Engineer: The target is an ArsR/SmtB family transcription factor from Pseudomonadota, possibly just one domain of it, and the binder is an antibody Fv, numbered sequentially along each chain.

Target sequence: MNLEQQAQTVSDLLKTLGNPTRLLILCILAERGEMCVTHLHAHLPTSLSQPALSQHLAKMRSEGILTHRQDTQKMYYKISDDKTLRLMQALHDIFCANHGENDEHTNH

Starting design: VH: EVQLVESGGGLVQPGGSLRLSCAASGFTFSSYRMSWVRQAPGKGLEWVASIFIFLGLTDYADSVKGRFTISADTSKNTAYLQMNSLRAEDTAVYYCARVELGNMGLGLWGQGTLVTVSS VL: DIQMTQSPSSLSASVGDRVTITCRASQDIDRFLAWYQQKPGKAPKLLIYSASTLQSGVPSRFSGSGSGTDFTLTISSLQPEDFATYYCQQNVLFPWTFGQGTKVEIK

Co-folded model of the target and the binder:
Amino acid sequence: MNLEQQAQTVSDLLKTLGNPTRLLILCILAERGEMCVTHLHAHLPTSLSQPALSQHLAKMRSEGILTHRQDTQKMYYKISDDKTLRLMQALHDIFCANHGENDEHTNH
Amino acid sequence: EVQLVESGGGLVQPGGSLRLSCAASGFTFSSYRMSWVRQAPGKGLEWVASIFIFLGLTDYADSVKGRFTISADTSKNTAYLQMNSLRAEDTAVYYCARVELGNMGLGLWGQGTLVTVSS
Amino acid sequence: DIQMTQSPSSLSASVGDRVTITCRASQDIDRFLAWYQQKPGKAPKLLIYSASTLQSGVPSRFSGSGSGTDFTLTISSLQPEDFATYYCQQNVLFPWTFGQGTKVEIK
Repeated sequence: MNLEQQAQTVSDLLKTLGNPTRLLILCILAERGEMCVTHLHAHLPTSLSQPALSQHLAKMRSEGILTHRQDTQKMYYKISDDKTLRLMQALHDIFCANHGENDEHTNH
Repeated sequence: EVQLVESGGGLVQPGGSLRLSCAASGFTFSSYRMSWVRQAPGKGLEWVASIFIFLGLTDYADSVKGRFTISADTSKNTAYLQMNSLRAEDTAVYYCARVELGNMGLGLWGQGTLVTVSS
Repeated sequence: DIQMTQSPSSLSASVGDRVTITCRASQDIDRFLAWYQQKPGKAPKLLIYSASTLQSGVPSRFSGSGSGTDFTLTISSLQPEDFATYYCQQNVLFPWTFGQGTKVEIK
């Protein structure tokens, strides 16, 4: 893969992660592991509809970030991309260092 | 050694305030969710609050919502529980516990700190 | 809120007995159930997570089973050190909730 193709691949990943809803989904799945859509939805803002959640999940699955399986009437998702996990860890390391300094005031 | 040490418990009158601390050592504090769980004398376990330190996400039991605030200071590897408008029913041993990554179990517990709310 | 109901509330058994404790959730919690042991005057200790996975350092006589709403903790051969109160806990949805506890007494 030449440099131009590598830059495009990284750019596409960053665009996917540059959505607050998708970032939150990835954080929940990283912490909790594989989850069914109903339980995952319950951890997300009430303004997010289940069809909208399904669209985010489908997008991340089509891009190889998530994998899914069906078990009877439930659809399960988990993170399958190691690069995404490592990038999430890097974001945590960069931004989490400041949470303790502004915890109460930042949350308002 | 990996451990959690609670402090800040004591006797307080109804309507008063108290701040509990949970000092963590031996692990990467900022990577975890931390929880407070309480146990009234002779009673079972009750989850109180949790914080996912990575994103600063907090959750509370209905019985304490609006009165208690969970927070964390990553520079001190310490979680806090600010308890305001205390009531007699808040009397309990308060434990902090670390939520294990990937499995959500409370795998590491402190020894607890007693809070007594009495006139 | 998800209610967790344990059965029995207490039991007495002899060393070497097989002990079974059940836990029922008021709604589907998938595998997100943990079991804890608490001895008098001590903090709880995690035994089982994800319904059936044994925590590191926990003796193999402990096992867990179930998914959805019905769960079981089994002690295959009760030992004197297993005198304790046992709690189940769901950790799928907030507020996280515990069962009321099962006190196991050894004769």

How does the antibody sit?

Analyst: Every structure and effect on binding here comes from computation, not experiment. Heavy-chain F52, F54 and L55 gather around target C27, while heavy-chain R33, G102 and M104 meet target E31. The light-chain loops reach target R32, H39 and H43 on helices, and K74 and Y76 on a strand.

Engineer: Does light-chain V92A improve predicted recognition of the target?

Analyst: No, predicted recognition worsens. This CDR-L3 valine packs against target H39, and its backbone hydrogen-bonds to target R32 and H43. The variant has no reliable pose, but alanine may be too small to seat the loop.

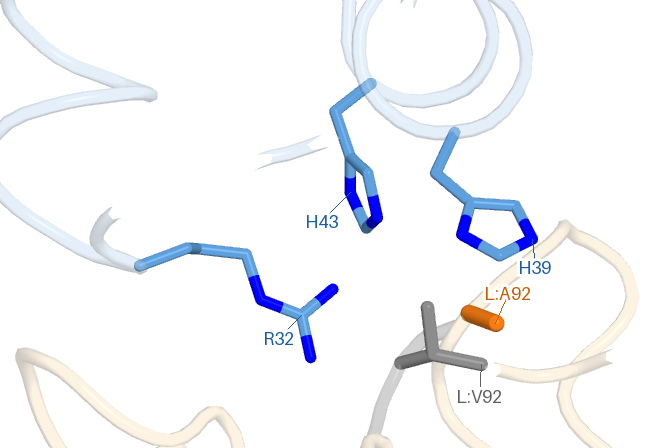
Light-chain V92A beside target R32, H39 and H43, with the old side chain gray, the new one orange and target residues blue. Only one of the repeated predictions is pictured each time, with dashes for its possible hydrogen bonds; some don't hold up in repeat predictions, and the text doesn't count them.

Engineer: Does heavy-chain L57F + light-chain L93V weaken or strengthen the modelled grip?

Analyst: It weakens the modelled grip greatly. Heavy-chain L57 only grazes target L24, and light-chain L93 brushes target H39, A42 and H43. The variant cannot be placed with confidence, and those faint contacts don't explain the loss.

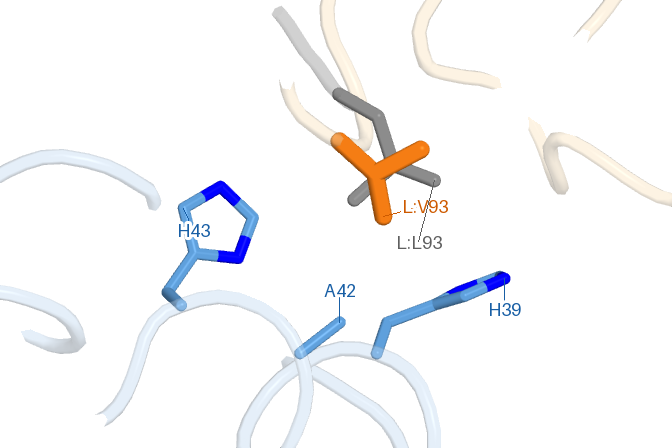
Light-chain L93V with target H39, A42 and H43.

Engineer: In the model, does heavy-chain M104Y + light-chain V92T tighten or loosen the complex?

Analyst: It loosens the modelled complex sharply, leaving no dependable pose. Heavy-chain M104, in CDR-H3, lies against target E31 and R32, where a rigid ring may fit poorly. Threonine puts a polar group where valine meets target H39. Either could be responsible.

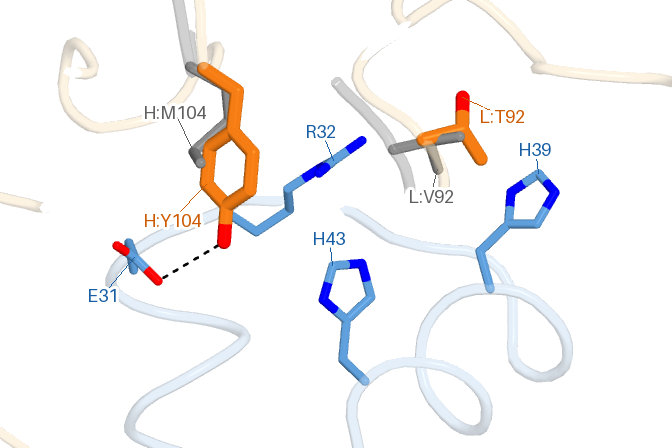
Light-chain V92T and heavy-chain M104Y with target E31, R32, H39 and H43.

Engineer: Is the target better recognized with heavy-chain L101I?

Analyst: Yes, predicted recognition improves, and this becomes the parent sequence. The CDR-H3 leucine skims target E31, and isoleucine skims A30 too. Light-chain L93 now packs on target H39, so the branching nearer the backbone may help indirectly, by settling the loops.

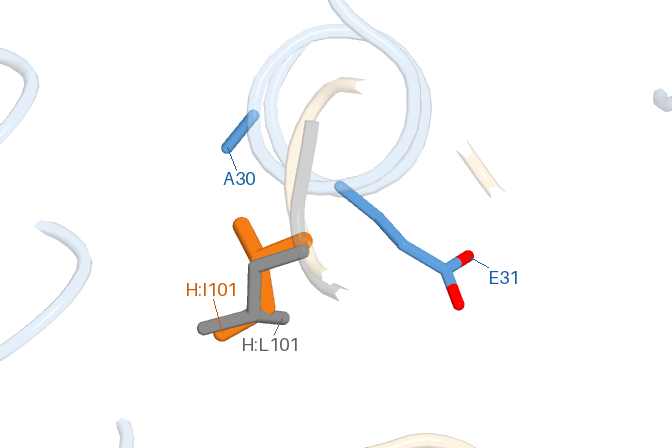
Heavy-chain L101I with target A30 and E31.

Engineer: What does heavy-chain S31N do to the grip?

Analyst: The predicted grip is essentially unchanged, so the parent sequence stays. Serine in CDR-H1 just reaches target H92, and asparagine adds only a glancing contact with target Q89.

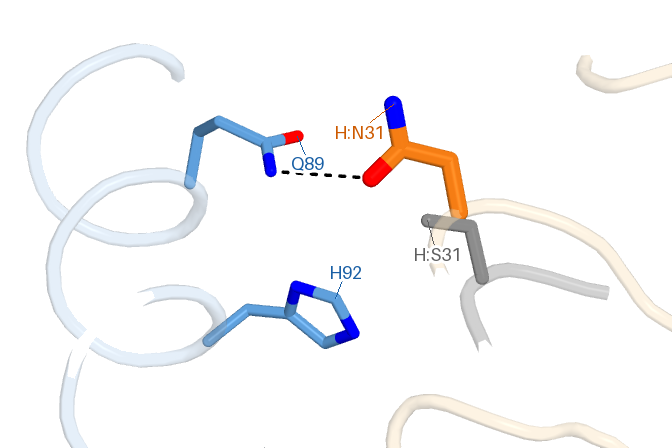
Heavy-chain S31N with target Q89 and H92.

Engineer: Is the complex tighter or looser with heavy-chain R33G+F54I?

Analyst: Far looser in the model, with no trustworthy pose. Glycine cannot form the arginine's salt bridge to target E31, and isoleucine lacks the broad ring that covers target C27, H92 and C96. This step cannot apportion the loss.

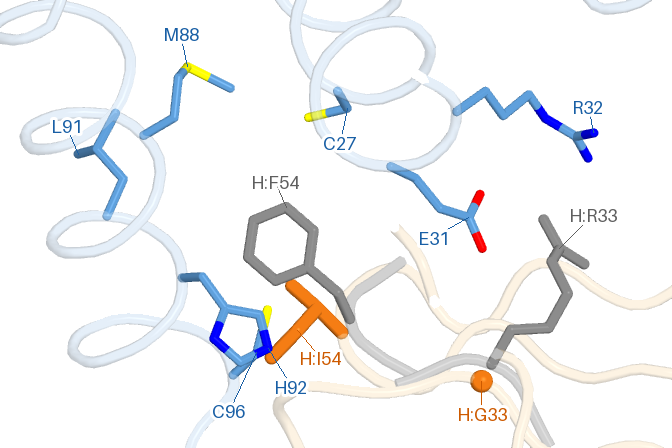
Heavy-chain R33G+F54I, laid onto the earlier design's pose, with target C27, E31, R32, M88, L91, H92 and C96.

Engineer: Does heavy-chain L55V + light-chain I29K improve recognition?

Analyst: No, predicted recognition worsens. Valine still packs on target C27, and lysine, like isoleucine, hardly meets target H39. The pose moves, adding packing by heavy-chain F52 and I101 but costing light-chain D28 its backbone hydrogen bond to target H39. Placing a charge at a hydrophobic position may disturb CDR-L1, though neither substitution is isolated.

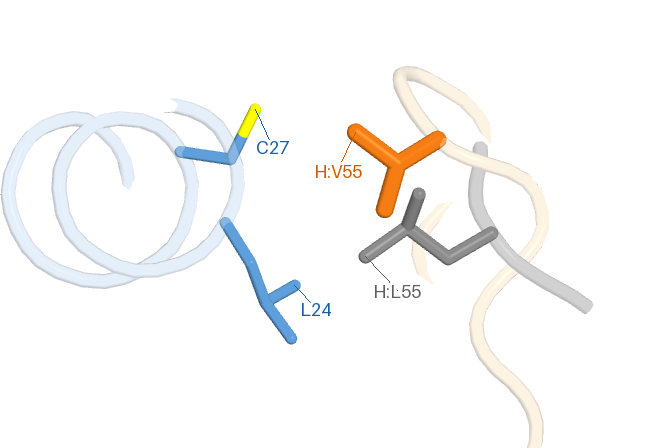
Heavy-chain L55V with target L24 and C27.

Engineer: Does heavy-chain F52Y + light-chain I29V weaken or strengthen the grip?

Analyst: It strengthens the predicted grip, and both substitutions enter the parent sequence. Tyrosine rests on target E31 as phenylalanine does, and valine remains marginal at target H39. Light-chain D30 gains a salt bridge to target K74, a plausible source of the benefit that cannot be assigned to either substitution.

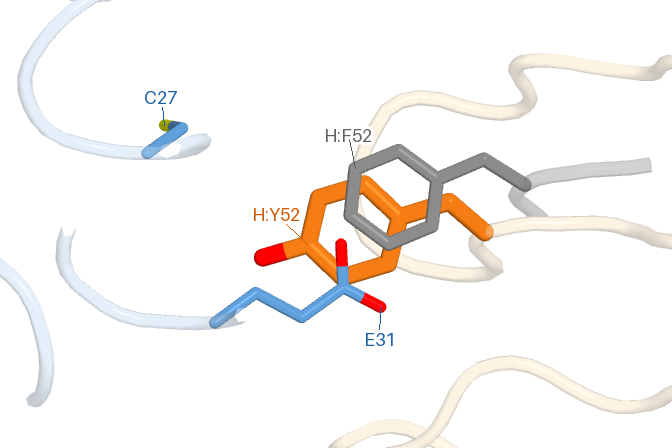
Heavy-chain F52Y with target C27 and E31.

Engineer: Does light-chain F32W tighten or loosen the complex?

Analyst: It tightens the modelled complex and is carried forward. The CDR-L1 phenylalanine only skirts target R32, E34 and M35, whereas tryptophan packs on R32 and M35. Its larger ring probably suits those long side chains. Light-chain V92 also picks up a backbone hydrogen bond to target R32, light-chain L93 packs on target A42, and heavy-chain R33 no longer sits near the like charge of target R32.

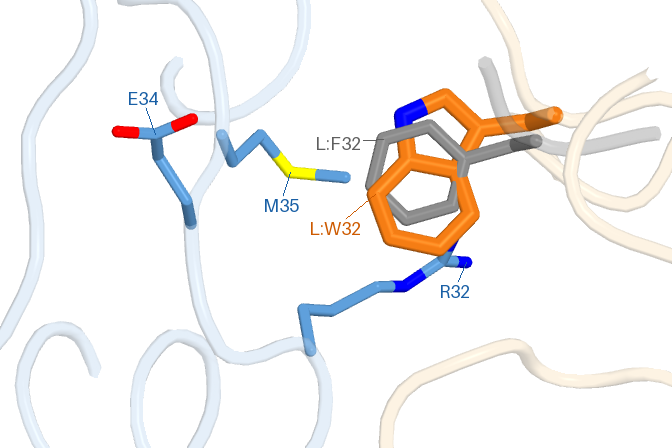
Light-chain F32W with target R32, E34 and M35.

Engineer: Does recognition improve with light-chain D30E+R31N?

Analyst: No, it is predicted to worsen. Glutamate keeps the salt bridge to target K74 and hydrogen bond to Y76, and adds packing on target C36, H39 and K74. Asparagine loses the arginine's faint contact with target R32 and E34, and the pose shifts. More contacts need not mean a better fit.

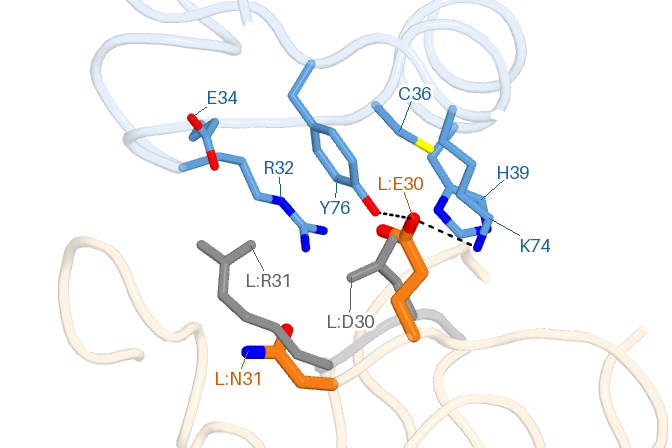
Light-chain D30E+R31N with target R32, E34, C36, H39, K74 and Y76.

Engineer: How does the grip respond to heavy-chain S30T+R33K?

Analyst: The predicted grip weakens greatly. The serine's backbone hydrogen bond to target H92 disappears, and threonine finds no lasting contact. Lysine still pairs with target E31, but in a displaced pose.

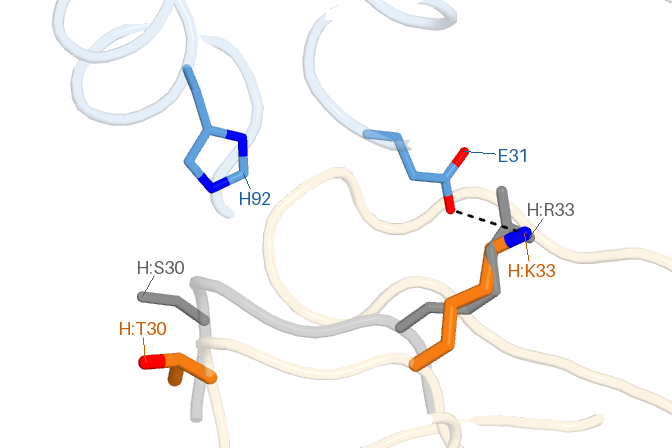
Heavy-chain S30T+R33K with target E31 and H92.

Engineer: Does heavy-chain Y52L tighten or loosen the complex?

Analyst: Neither; the modelled complex holds about as well, and tyrosine stays. Leucine only grazes target E31 where the ring packs against it, which suggests that this packing contributes little.

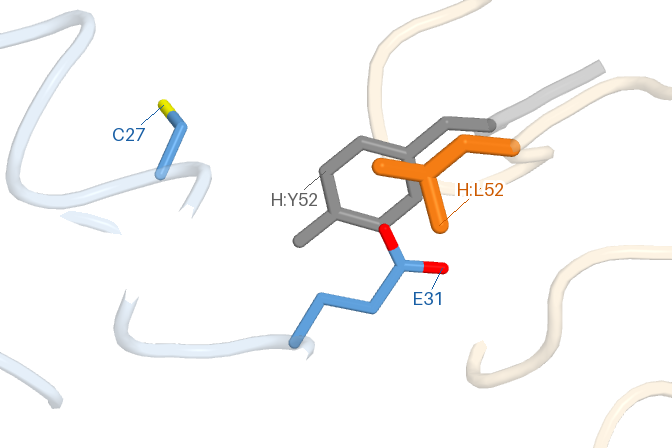
Heavy-chain Y52L with target C27 and E31.

Engineer: Does heavy-chain R33K alone improve recognition?

Analyst: No, predicted recognition is far worse, so the earlier pair's loss need not involve S30T. The salt bridge to target E31 survives, yet the pose shifts. Heavy-chain S30 loses its bond to target H92, and light-chain W32 and L93 lose their packing on target M35 and A42. Arginine's reach and flat guanidinium group may set a geometry that charge alone cannot.

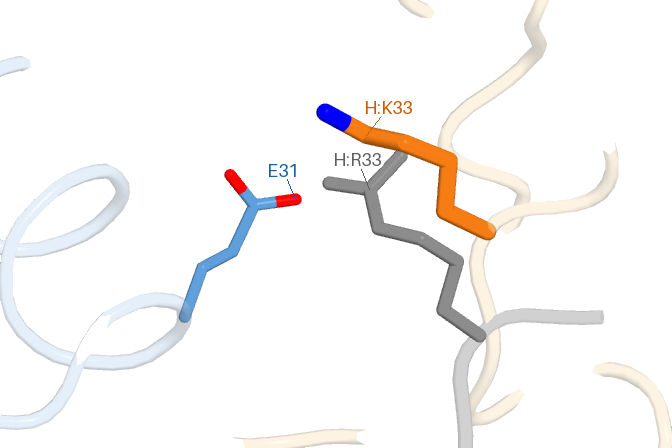
Heavy-chain R33K with target E31.

Engineer: Does light-chain D28Q+D30Q weaken or strengthen the grip?

Analyst: It weakens the predicted grip severely, and no convincing pose emerges. Both aspartates form salt bridges with target K74, and light-chain D30 also hydrogen-bonds to target Y76. Neutral glutamines cannot pair with that charge, which likely explains the loss.

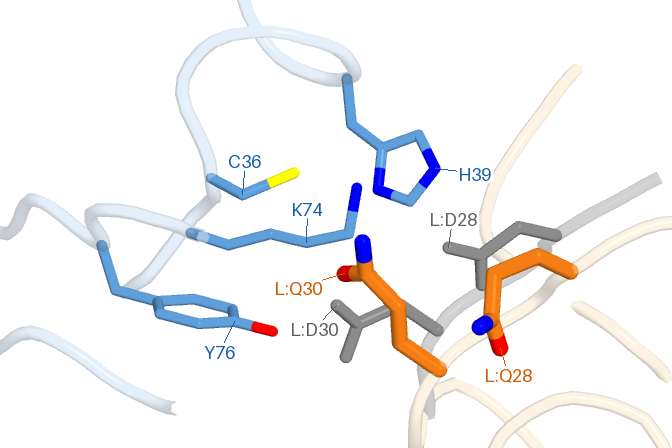
Light-chain D28Q+D30Q with target C36, H39, K74 and Y76.

Engineer: Is the complex tighter or looser with heavy-chain Y52F + light-chain W32L?

Analyst: Much looser in the model. Phenylalanine still packs on target E31, but leucine makes no stable contact where tryptophan covers target R32 and M35. The pose moves, and light-chain L93 loses its packing on target A42. Since heavy-chain position 52 tolerates even leucine, W32L is the likelier cause, though it is not isolated.

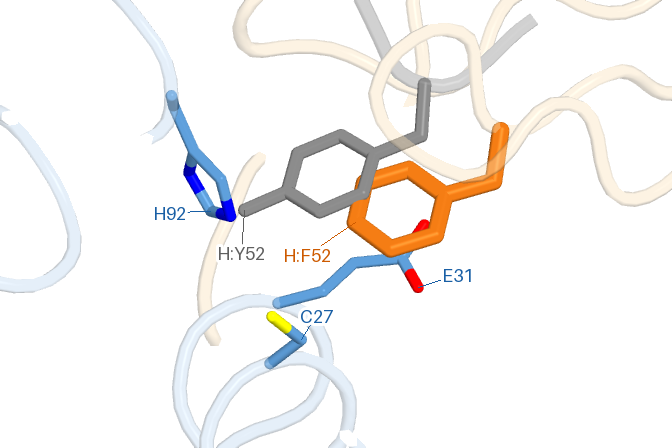
Heavy-chain Y52F with target C27, E31 and H92.

Engineer: Which design comes out best?

Analyst: The one carrying heavy-chain F52Y+L101I and light-chain I29V+F32W. It is predicted to bind far better than the start, with moderate confidence in its interface.

Final design: VH: EVQLVESGGGLVQPGGSLRLSCAASGFTFSSYRMSWVRQAPGKGLEWVASIYIFLGLTDYADSVKGRFTISADTSKNTAYLQMNSLRAEDTAVYYCARVEIGNMGLGLWGQGTLVTVSS VL: DIQMTQSPSSLSASVGDRVTITCRASQDVDRWLAWYQQKPGKAPKLLIYSASTLQSGVPSRFSGSGSGTDFTLTISSLQPEDFATYYCQQNVLFPWTFGQGTKVEIK

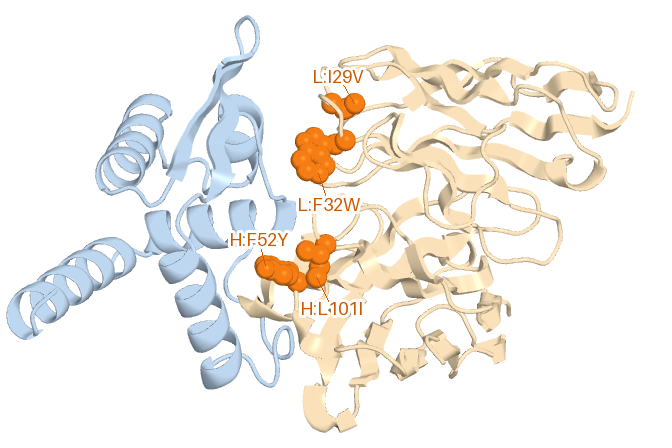
The whole final complex, with the target pale blue, the binder pale orange and side chains that differ from the start as orange spheres.

Engineer: What does this target want from a binder?

Analyst: The predictions favor arginine at heavy-chain 33 against target E31, tryptophan at light-chain 32 over target R32 and M35, and valine at light-chain 92 against target H39. Isoleucine is preferred to leucine at heavy-chain 101, while heavy-chain 31 and 52 allow some variation.

On evidence from paired substitutions only, they also favor aspartates at light-chain 28 and 30 facing target K74, methionine at heavy-chain 104, and phenylalanine at heavy-chain 54 over target C27, M88, L91, H92 and C96. They argue against swapping the heavy-chain 33 arginine for lysine, neutralizing the acidic pair, or shrinking the light-chain side chains that meet target R32, M35 and H39.